# Designing a minibinder against chorismate–pyruvate lyase

The target was a chorismate–pyruvate lyase from Burkholderiales, possibly a single domain of the protein. Enzymes of this family split chorismate into pyruvate and 4-hydroxybenzoate for ubiquinone synthesis.

Target sequence: MQRTRQGTSPLLFDERLALPAPAATRAHAREVVLRCDGTPVVYARSVVRAVQVRGAWRSLVGLGTRPLAQLLFQQRHVERVSLGYARLPRCGPLRRHLERAWREATGDPPPAGPWWARRARYTRQRAPLLLMEVFSPLVLSRRSRLAMGTGGGRAGRQQPLRR

The starting design, a helical minibinder of 76 residues: MDWWEAQRRAKDPEEAERFNEFFDEAMEALLSSPADRLKAVRDYYLEKAEEKGFSPELIELFERLLDEFIEDLLEA

In silico complex, binder last:
């Protein structure tokens, strides 16, 4: 379906601030482009301290192209804390990681337009994992089109977005 | 954009954490809303943020980010 990129890497500056670790800590990073109905829509980057690929997060290595959410659903006692949303900068290390991963997964550069990212920290067995999800402009466009296109029925019950 | 702005504006780390969780809720609601509902959802969440008692600097940040996101949604 799509390629993943995994391996040992240094923590990015903002990752060091969010993932408490000694300055020289090596990380294990997993990058994937997620698809909705065949369309690539999200770039995801997951980061743990490298030692945790033999510990609390060893299942991350064998996840392949599956969404991280599938792994998290199978694990008990995983806590999530939001670290916020931001519009992705037009340059810098994270943009370069997005551009490489997107090209490797799709054969094309990332679509132009605004990209919004959210970050969260997940904790399992006292070991943190940082997840960043960067939403393509196509997510924004599909939301608007889908919301407009589904307005023809009775007013349905509102459901919490999380479920 | 600076990922740490909520933490710098909050009175303490616990307020920043509560703000980020509430902002997640607001963003998800906007993503699931049709274009003609975006202003109403925005106003609702801004009112709720004030009711929750977030500091004024966090309320300013909340409004700015919601308005930036809505602008991007409407241009998509």
């Amino acid at each position: 379906m799509q390629r993943t990129r995994q391996g040992t890497s240094p923590l990015l500056f903002d990752e060091r601030l969010a993932l408490p670790a000694p300055a020289a800590t090596r990380a294990h990073a997993r990058e994937v482009v997620l698809r909705c109905d065949g369309t690539p829509v999200v770039y995801a980057r997951s980061v743990v301290r490298a030692v945790q690929v033999r510990g609390a997060w060893r299942s991350l290595v064998g996840l392949g192209t599956r969404p991280l959410a599938q792994l998290l659903f199978q694990q008990r006692h995983v806590e999530r804390v939001s670290l916020g949303y931001a519009r992705l900068p037009r340059c810098g290390p994270l943009r370069r990681h997005l551009e490489r991963a997107w090209r490797e997964a799709t054969g094309d550069p990332p679509p132009a337009g605004p990209w919004w990212a959210r970050r969260a920290r997940y904790t399992r067995q006292r070991a943190p994992l940082l997840l960043m999800e960067v939403f393509s402009p196509l997510v924004l466009s599909r939301r608007s089109r889908l919301a407009m296109g589904t307005g023809g029925g009775r007013a349905g019950r509102q459901q919490p977005l999380r479920r | 954009m600076d990922w740490w702005e909520a933490q710098r504006r909050a009175k303490d780390p616990e307020e920043a954490e509560r703000f980020n969780e509430f902002f997640d809720e607001a963003m998800e609601a906007l993503l699931s809303s049709p274009a003609d509902r975006l202003k109403a959802v925005r106003d609702y969440y801004l009112e709720k943020a004030e009711e929750k008692g977030f500091s004024p600097e966090l309320i300013e940040l909340f409004e700015r980010l919601l308005d930036e996101f809505i602008e991007d949604l409407l241009e998509a």

The site spanned the target's strand residues Arg80 to Arg87 and Trp116 to Arg119, flanked by helices carrying Asp14, Leu17 and Leu140. It offered positive charges alongside aromatic and aliphatic surfaces, which the binder met with its N-terminus and its second and fourth helices. Every structure and outcome described here was predicted by computer, and no binding was measured.

## Variant 1: Position 69

The binder's phenylalanine 69 was changed to isoleucine. From the fourth helix, its ring had rested against the target's Trp116 and Leu140.

The variant was predicted to bind more weakly than the starting design. Ile69 kept the contact with Trp116 but lost Leu140, and a salt bridge from binder Glu28 to target Arg118 also disappeared. The shorter, branched side chain probably could not span both hydrophobic partners, so Phe69 stayed.

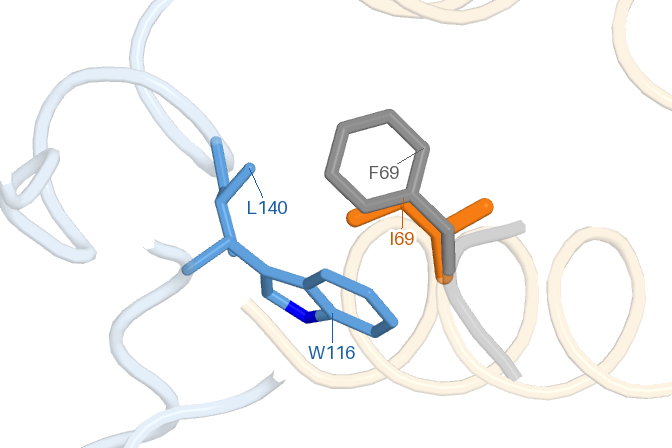
Phenylalanine 69 to isoleucine near Trp116 and Leu140, with the old side chain gray, the new one orange and target residues blue. The close-ups each come from a single predicted structure, whose polar contacts are dashed; the text counts only contacts that most of the models share.

## Variant 2: Positions 3 and 4

Two binder substitutions came together: tryptophan 3 to glutamine and tryptophan 4 to threonine. Trp3, in the N-terminal loop, had lain against the target's Asp14, Gly84 to Ala86 and Ala117 to Arg119. Trp4, in the first helix, had hydrogen-bonded to Asp14 and touched Leu17 and Ala18.

The pair was expected to hurt badly and was dropped. The binder could no longer be placed reliably on the target. Losing the broad ring of Trp3 was a plausible cause, though the two effects could not be separated.

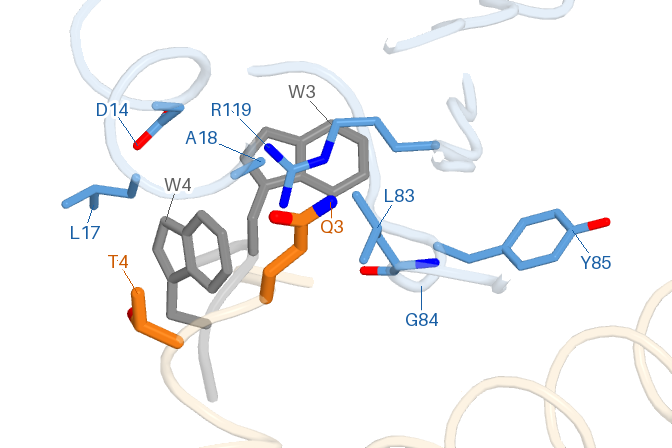
Tryptophan 3 to glutamine and tryptophan 4 to threonine near the target's Asp14, Leu17, Tyr85 and Arg119.

## Variant 3: Positions 23 and 24

In the binder's second helix, phenylalanine 23 was changed to histidine and aspartate 24 to glutamate. Both had touched the target's Tyr85, and Asp24 had also made a salt bridge with Arg80 and a hydrogen bond to Ser82.

This was a better predicted binder and became the best design so far. His23 still lay against Tyr85, while Glu24 paired with both Arg80 and Arg118, although binder Glu21 lost its own bridge to Arg80. Glutamate's extra methylene may have brought both arginines within reach, but histidine could also have contributed.

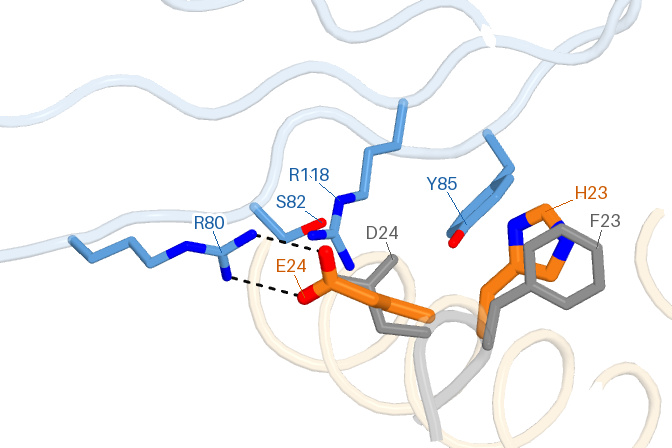
Phenylalanine 23 to histidine and aspartate 24 to glutamate beside the target's Arg80, Ser82, Tyr85 and Arg118.

## Variant 4: Position 68

The binder's glutamate 68, which touched the target's Trp116 from the fourth helix, was changed to methionine.

Predicted binding was essentially unchanged, and the substitution was not adopted here. Met68 touched Arg87 as well as Trp116. A flexible nonpolar chain can lie along such side chains, but the added contact brought no evident gain.

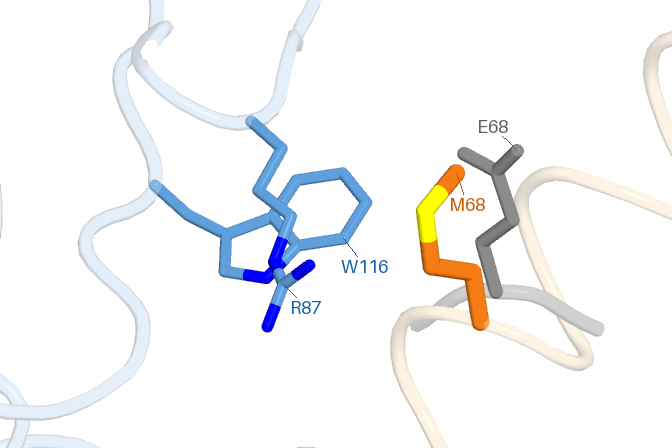
Glutamate 68 to methionine beside the target's Arg87 and Trp116.

## Variant 5: Positions 23 and 32

Histidine 23 was changed to methionine and serine 32 to tyrosine, both in the binder's second helix. His23 had rested on the target's Tyr85, whereas Ser32 had only grazed Arg143.

The pair was expected neither to help nor to hurt, and was set aside. Met23 lay against Gly84 instead of Tyr85, and Tyr32 merely brushed Arg154 and Gln159 in the target's tail. The new ring apparently found no firm surface to cover.

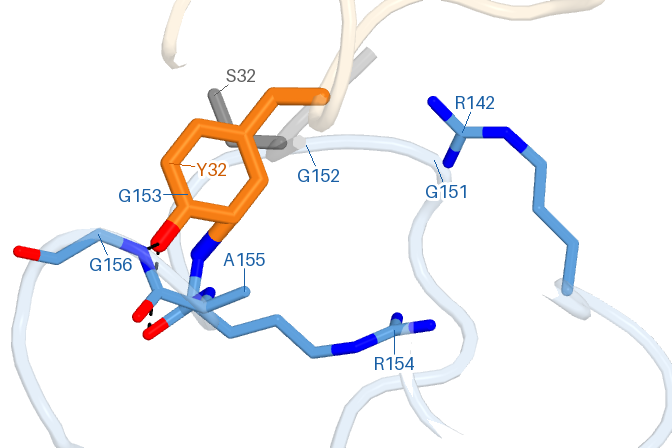
Serine 32 to tyrosine near the target's Arg142 and Gly151 to Gly156.

## Variant 6: Position 69

The binder's phenylalanine 69, lying against the target's Trp116 and Leu140, was changed to tyrosine.

Binding was predicted to be much weaker, so Phe69 again stayed. No dependable arrangement of the complex emerged. Tyrosine adds only a hydroxyl, which may have been crowded or left without a hydrogen-bond partner. Together with the isoleucine result, this suggested a hydrophobic spot closely matched to phenylalanine.

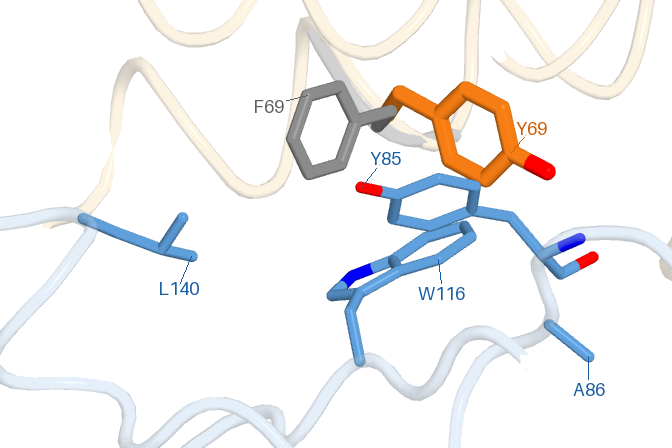
Phenylalanine 69 to tyrosine among the target's Tyr85, Ala86, Trp116 and Leu140.

## Variant 7: Positions 37 and 72

The binder's arginine 37 was changed to glutamine and aspartate 72 to glycine. Arg37, in the third helix, had no consistent target contact. Asp72, in the fourth, had formed a salt bridge with the target's Arg87, hydrogen-bonded to Trp116 and touched Pro114.

The result was a far poorer predicted binder and was discarded. Its position on the target was uncertain. Glycine removed the carboxylate and tends to loosen helices, making it the likelier cause, though Arg37 might have supported the binder's fold.

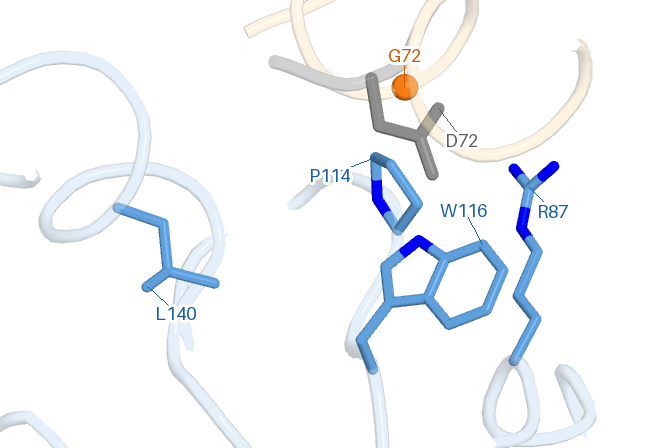
Aspartate 72 to glycine near the target's Arg87, Pro114 and Trp116.

## Variant 8: Positions 65 and 73

In the binder's fourth helix, leucine 65 was changed to glutamine and leucine 73 to glutamate. Leu65 had brushed the target's Trp116, and Leu73 had sat against Leu140.

These substitutions were expected to hurt severely, and both leucines were retained. The prediction gave no trustworthy binding position. A charge facing Leu140 was probably unfavorable, and either polar replacement could have disturbed packing within the binder.

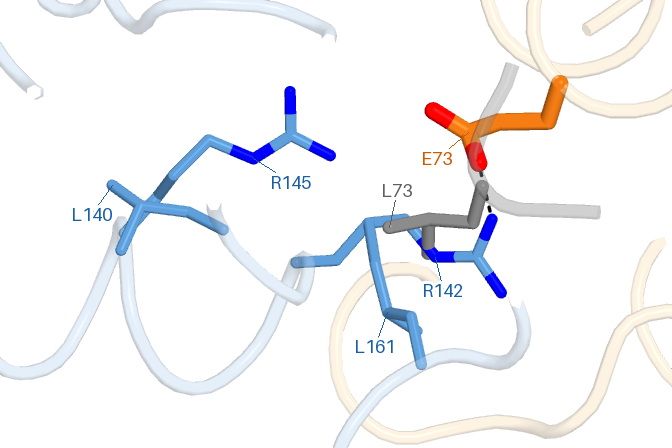
Leucine 73 to glutamate near the target's Leu140, Arg142 and Arg145.

## Variant 9: Position 27

The binder's methionine 27 was changed to phenylalanine. It had reached from the second helix to the target's Tyr85 and Trp116.

The variant was predicted to bind more tightly and became the best design so far. Phe27 kept the same partners, so the likely benefit was fit: a flat, rigid ring can suit aromatic neighbors better than a flexible chain. Nearby, binder Glu24 gained a hydrogen bond to target Ser82 and binder His23 reached Gly84, while binder Asn20 lost some packing.

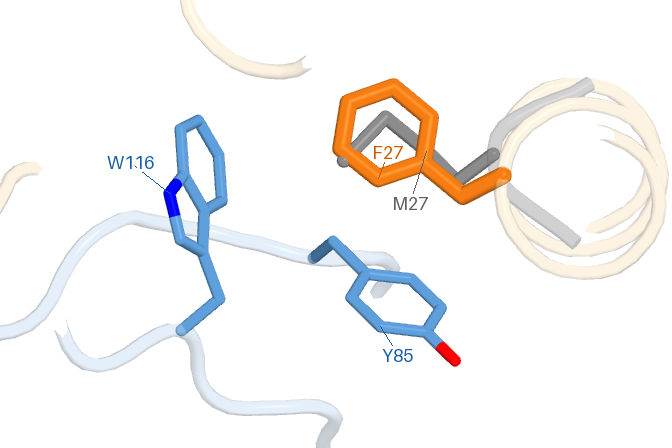
Methionine 27 to phenylalanine beside the target's Tyr85 and Trp116.

## Variant 10: Position 33

The binder's serine 33, a loop residue whose backbone hydrogen-bonded to the target's Arg143, was changed to alanine.

Predicted binding stayed about the same, and serine was kept. Ala33 made the same bond, which needed no side-chain hydroxyl. Binder Glu24 lost its hydrogen bond to target Ser82 without apparent cost.

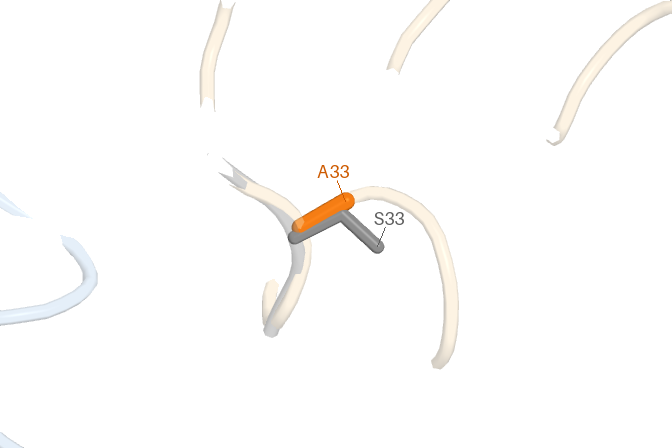
Serine 33 to alanine, with no target residue close enough to be drawn.

## Variant 11: Positions 24 and 28

In the binder's second helix, glutamate 24 was changed to leucine and glutamate 28 to proline. Glu24 had paired with the target's Arg80 and Arg118 and hydrogen-bonded to Ser82. Glu28 had paired with Arg118 and touched Tyr85.

A poorer predicted binder resulted, and both glutamates stayed. Leu24 lay against Ser82 and Tyr85, while Pro28 made only glancing contacts. Binder Glu21 regained its bridge to Arg80, but this probably could not offset two lost charges. Proline may also have strained the helix.

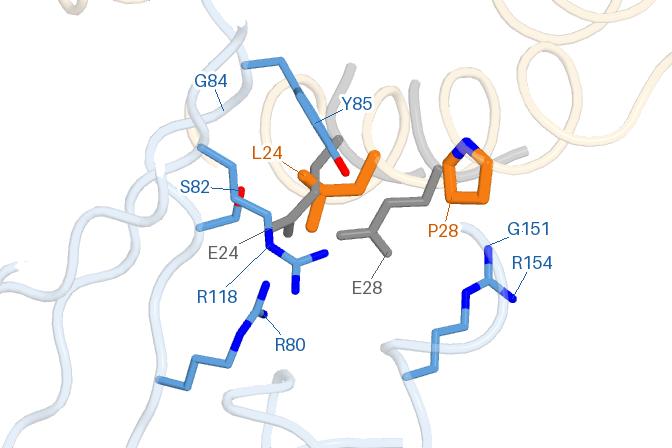
Glutamate 24 to leucine and glutamate 28 to proline near the target's Arg80, Ser82, Tyr85 and Arg118.

## Variant 12: Positions 24 and 76

The binder's glutamate 24 was changed to glutamine and alanine 76 to tyrosine. Glu24 had bridged the target's Arg80 and Arg118, while the C-terminal Ala76 had nestled against Leu140 and Ser141.

The variant was predicted to bind much more weakly and was not kept. Gln24 hydrogen-bonded to Arg80 and Ser82 but could form no salt bridges. Tyr76 lay against Gly113 and Pro114 instead of alanine's partners, and binder Met1 lost its contacts. The missing charge, the added bulk or both could have been responsible.

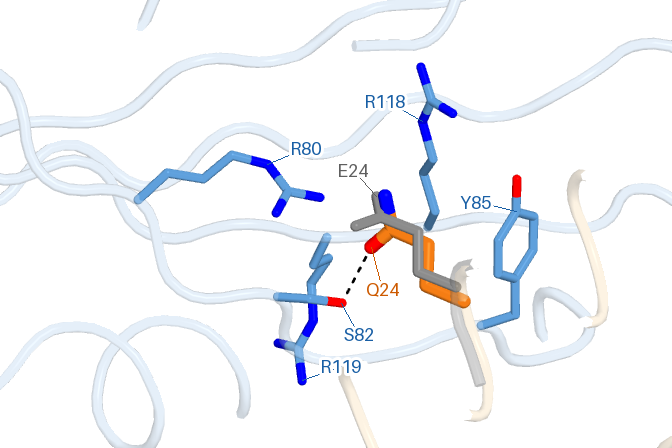
Glutamate 24 to glutamine near the target's Arg80, Ser82, Tyr85 and Arg118.

## Variant 13: Position 12

The binder's aspartate 12, a loop residue with no lasting target contact, was changed to asparagine.

The substitution made little difference to predicted binding and was left out. Asn12 likewise found no steady partner, suggesting that charge mattered little at this position.

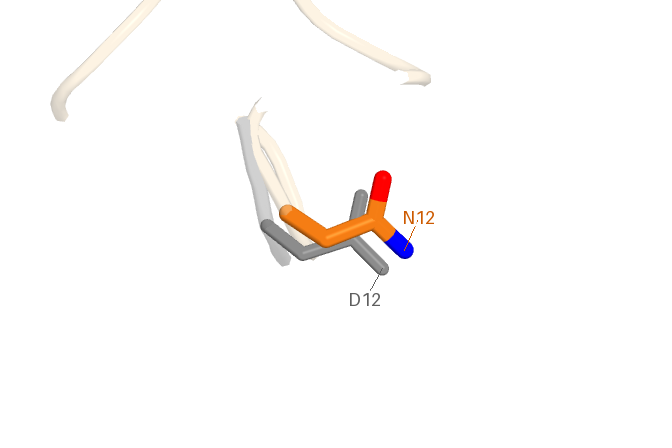
Aspartate 12 to asparagine, with no target residue near enough to be drawn.

## Variant 14: Position 33

The binder's serine 33, linked through its backbone to the target's Arg143, was changed to glutamine.

This was an equally good predicted binder, or nearly so, and serine remained. The backbone bond persisted, although binder Met1 lost contact with the target's Ala86 and Leu88. As with alanine, the side chain at position 33 seemed unimportant.

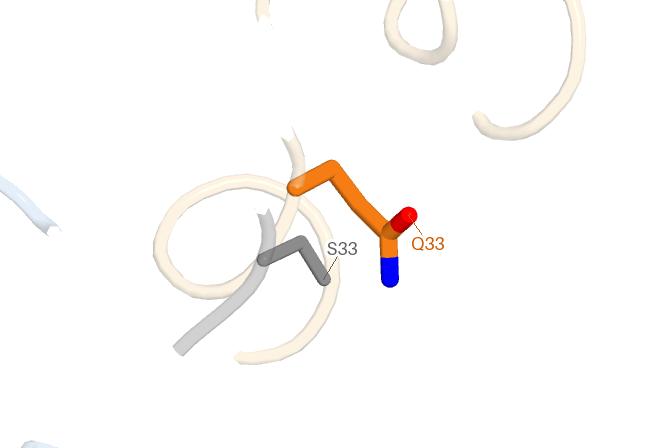
Serine 33 to glutamine, with no target residue within drawing range.

## Variant 15: Positions 4 and 68

The binder's tryptophan 4 was changed to glutamate and glutamate 68 to methionine. Trp4 had touched the target's Leu17 and Ala18, and Glu68 had touched Trp116.

The pair was expected to help, and the variant became the best design so far. Glu4 touched only Leu17, and Met68 lay against Arg87 and Trp116. Binder Glu24 lost its bonds to Ser82 and Arg118, so the contacts did not readily explain the gain.

Met68 alone had been neutral in an earlier design, which pointed to Glu4 or the combination. Added negative charge near an arginine-rich surface was one possible reason. Trp4 was evidently dispensable, strengthening the suspicion that variant 2 had suffered from losing Trp3.

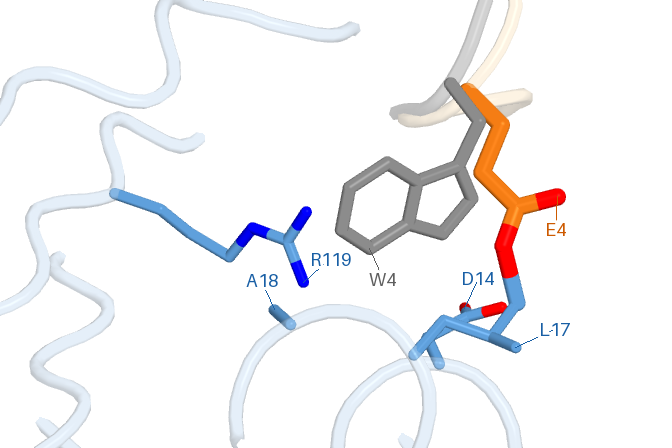
Tryptophan 4 to glutamate near the target's Asp14, Leu17, Ala18 and Arg119.

## Variant 16: Positions 16 and 23

In the binder's second helix, alanine 16 was changed to leucine and histidine 23 to phenylalanine. Ala16 had no regular target contact, and His23 had lain against the target's Gly84 and Tyr85.

Much weaker binding was predicted, and neither substitution was kept. Leu16 found no steady partner, and Phe23 touched only Tyr85. Despite some gains elsewhere, binder Glu4 and Glu17 lost their contacts with Leu17 and Val81 of the target. Either larger side chain might have shifted the helix, though phenylalanine had occupied position 23 in the starting design.

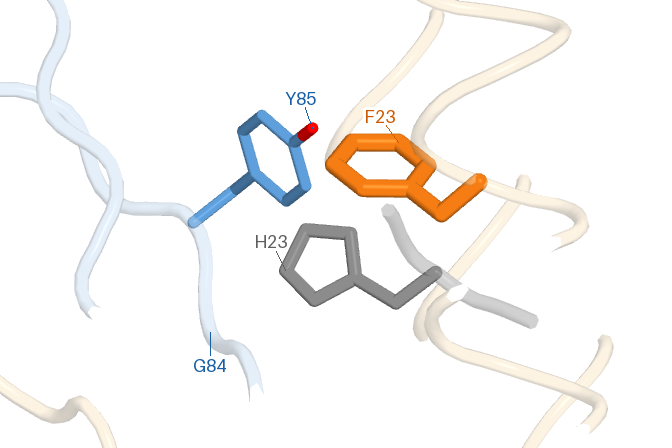
Histidine 23 to phenylalanine beside the target's Gly84 and Tyr85.

## What this target wants from a binder

The best design overall was variant 15, which carried Glu4, His23, Glu24, Phe27 and Met68. It was a far better predicted binder than the starting design, with a confidently modelled interface.

Final sequence: MDWEEAQRRAKDPEEAERFNEFHEEAFEALLSSPADRLKAVRDYYLEKAEEKGFSPELIELFERLLDMFIEDLLEA

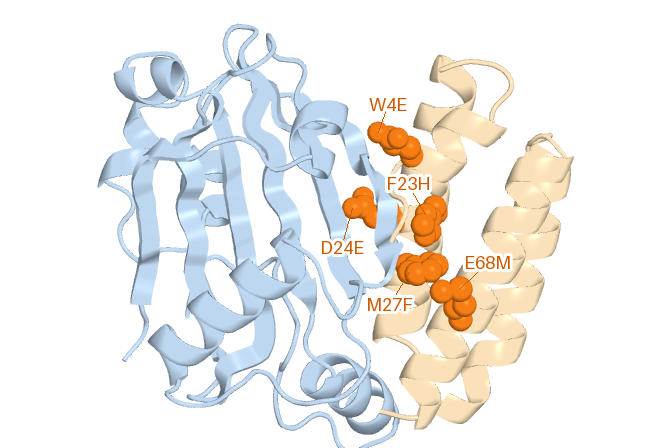
The final complex, with the target pale blue, the binder pale orange and side chains that differ from the start shown as orange spheres.

The predictions favored a hydrophobic center, with binder Phe27 against the target's Tyr85 and Trp116, and binder Phe69 against Trp116 and Leu140. Both preferences rested on single substitutions. Paired substitutions suggested keeping a large aromatic residue at binder position 3, leucines at 65 and 73, and a small residue at 76.

Around that center, the predictions favored acidic binder residues facing target arginines: Glu24 toward Arg80, Glu28 toward Arg118 and Asp72 toward Arg87. Glu4 and His23 belonged to improved designs, although neither was tested alone. Binder positions 12, 33 and 68 tolerated the replacements tried.

The predictions argued against isoleucine or tyrosine at binder position 69. Less certainly, they disfavored removing those interface acids, putting proline or glycine into the contacting helices, placing a charge against the target's Leu140, or enlarging binder residues 16 and 23 together.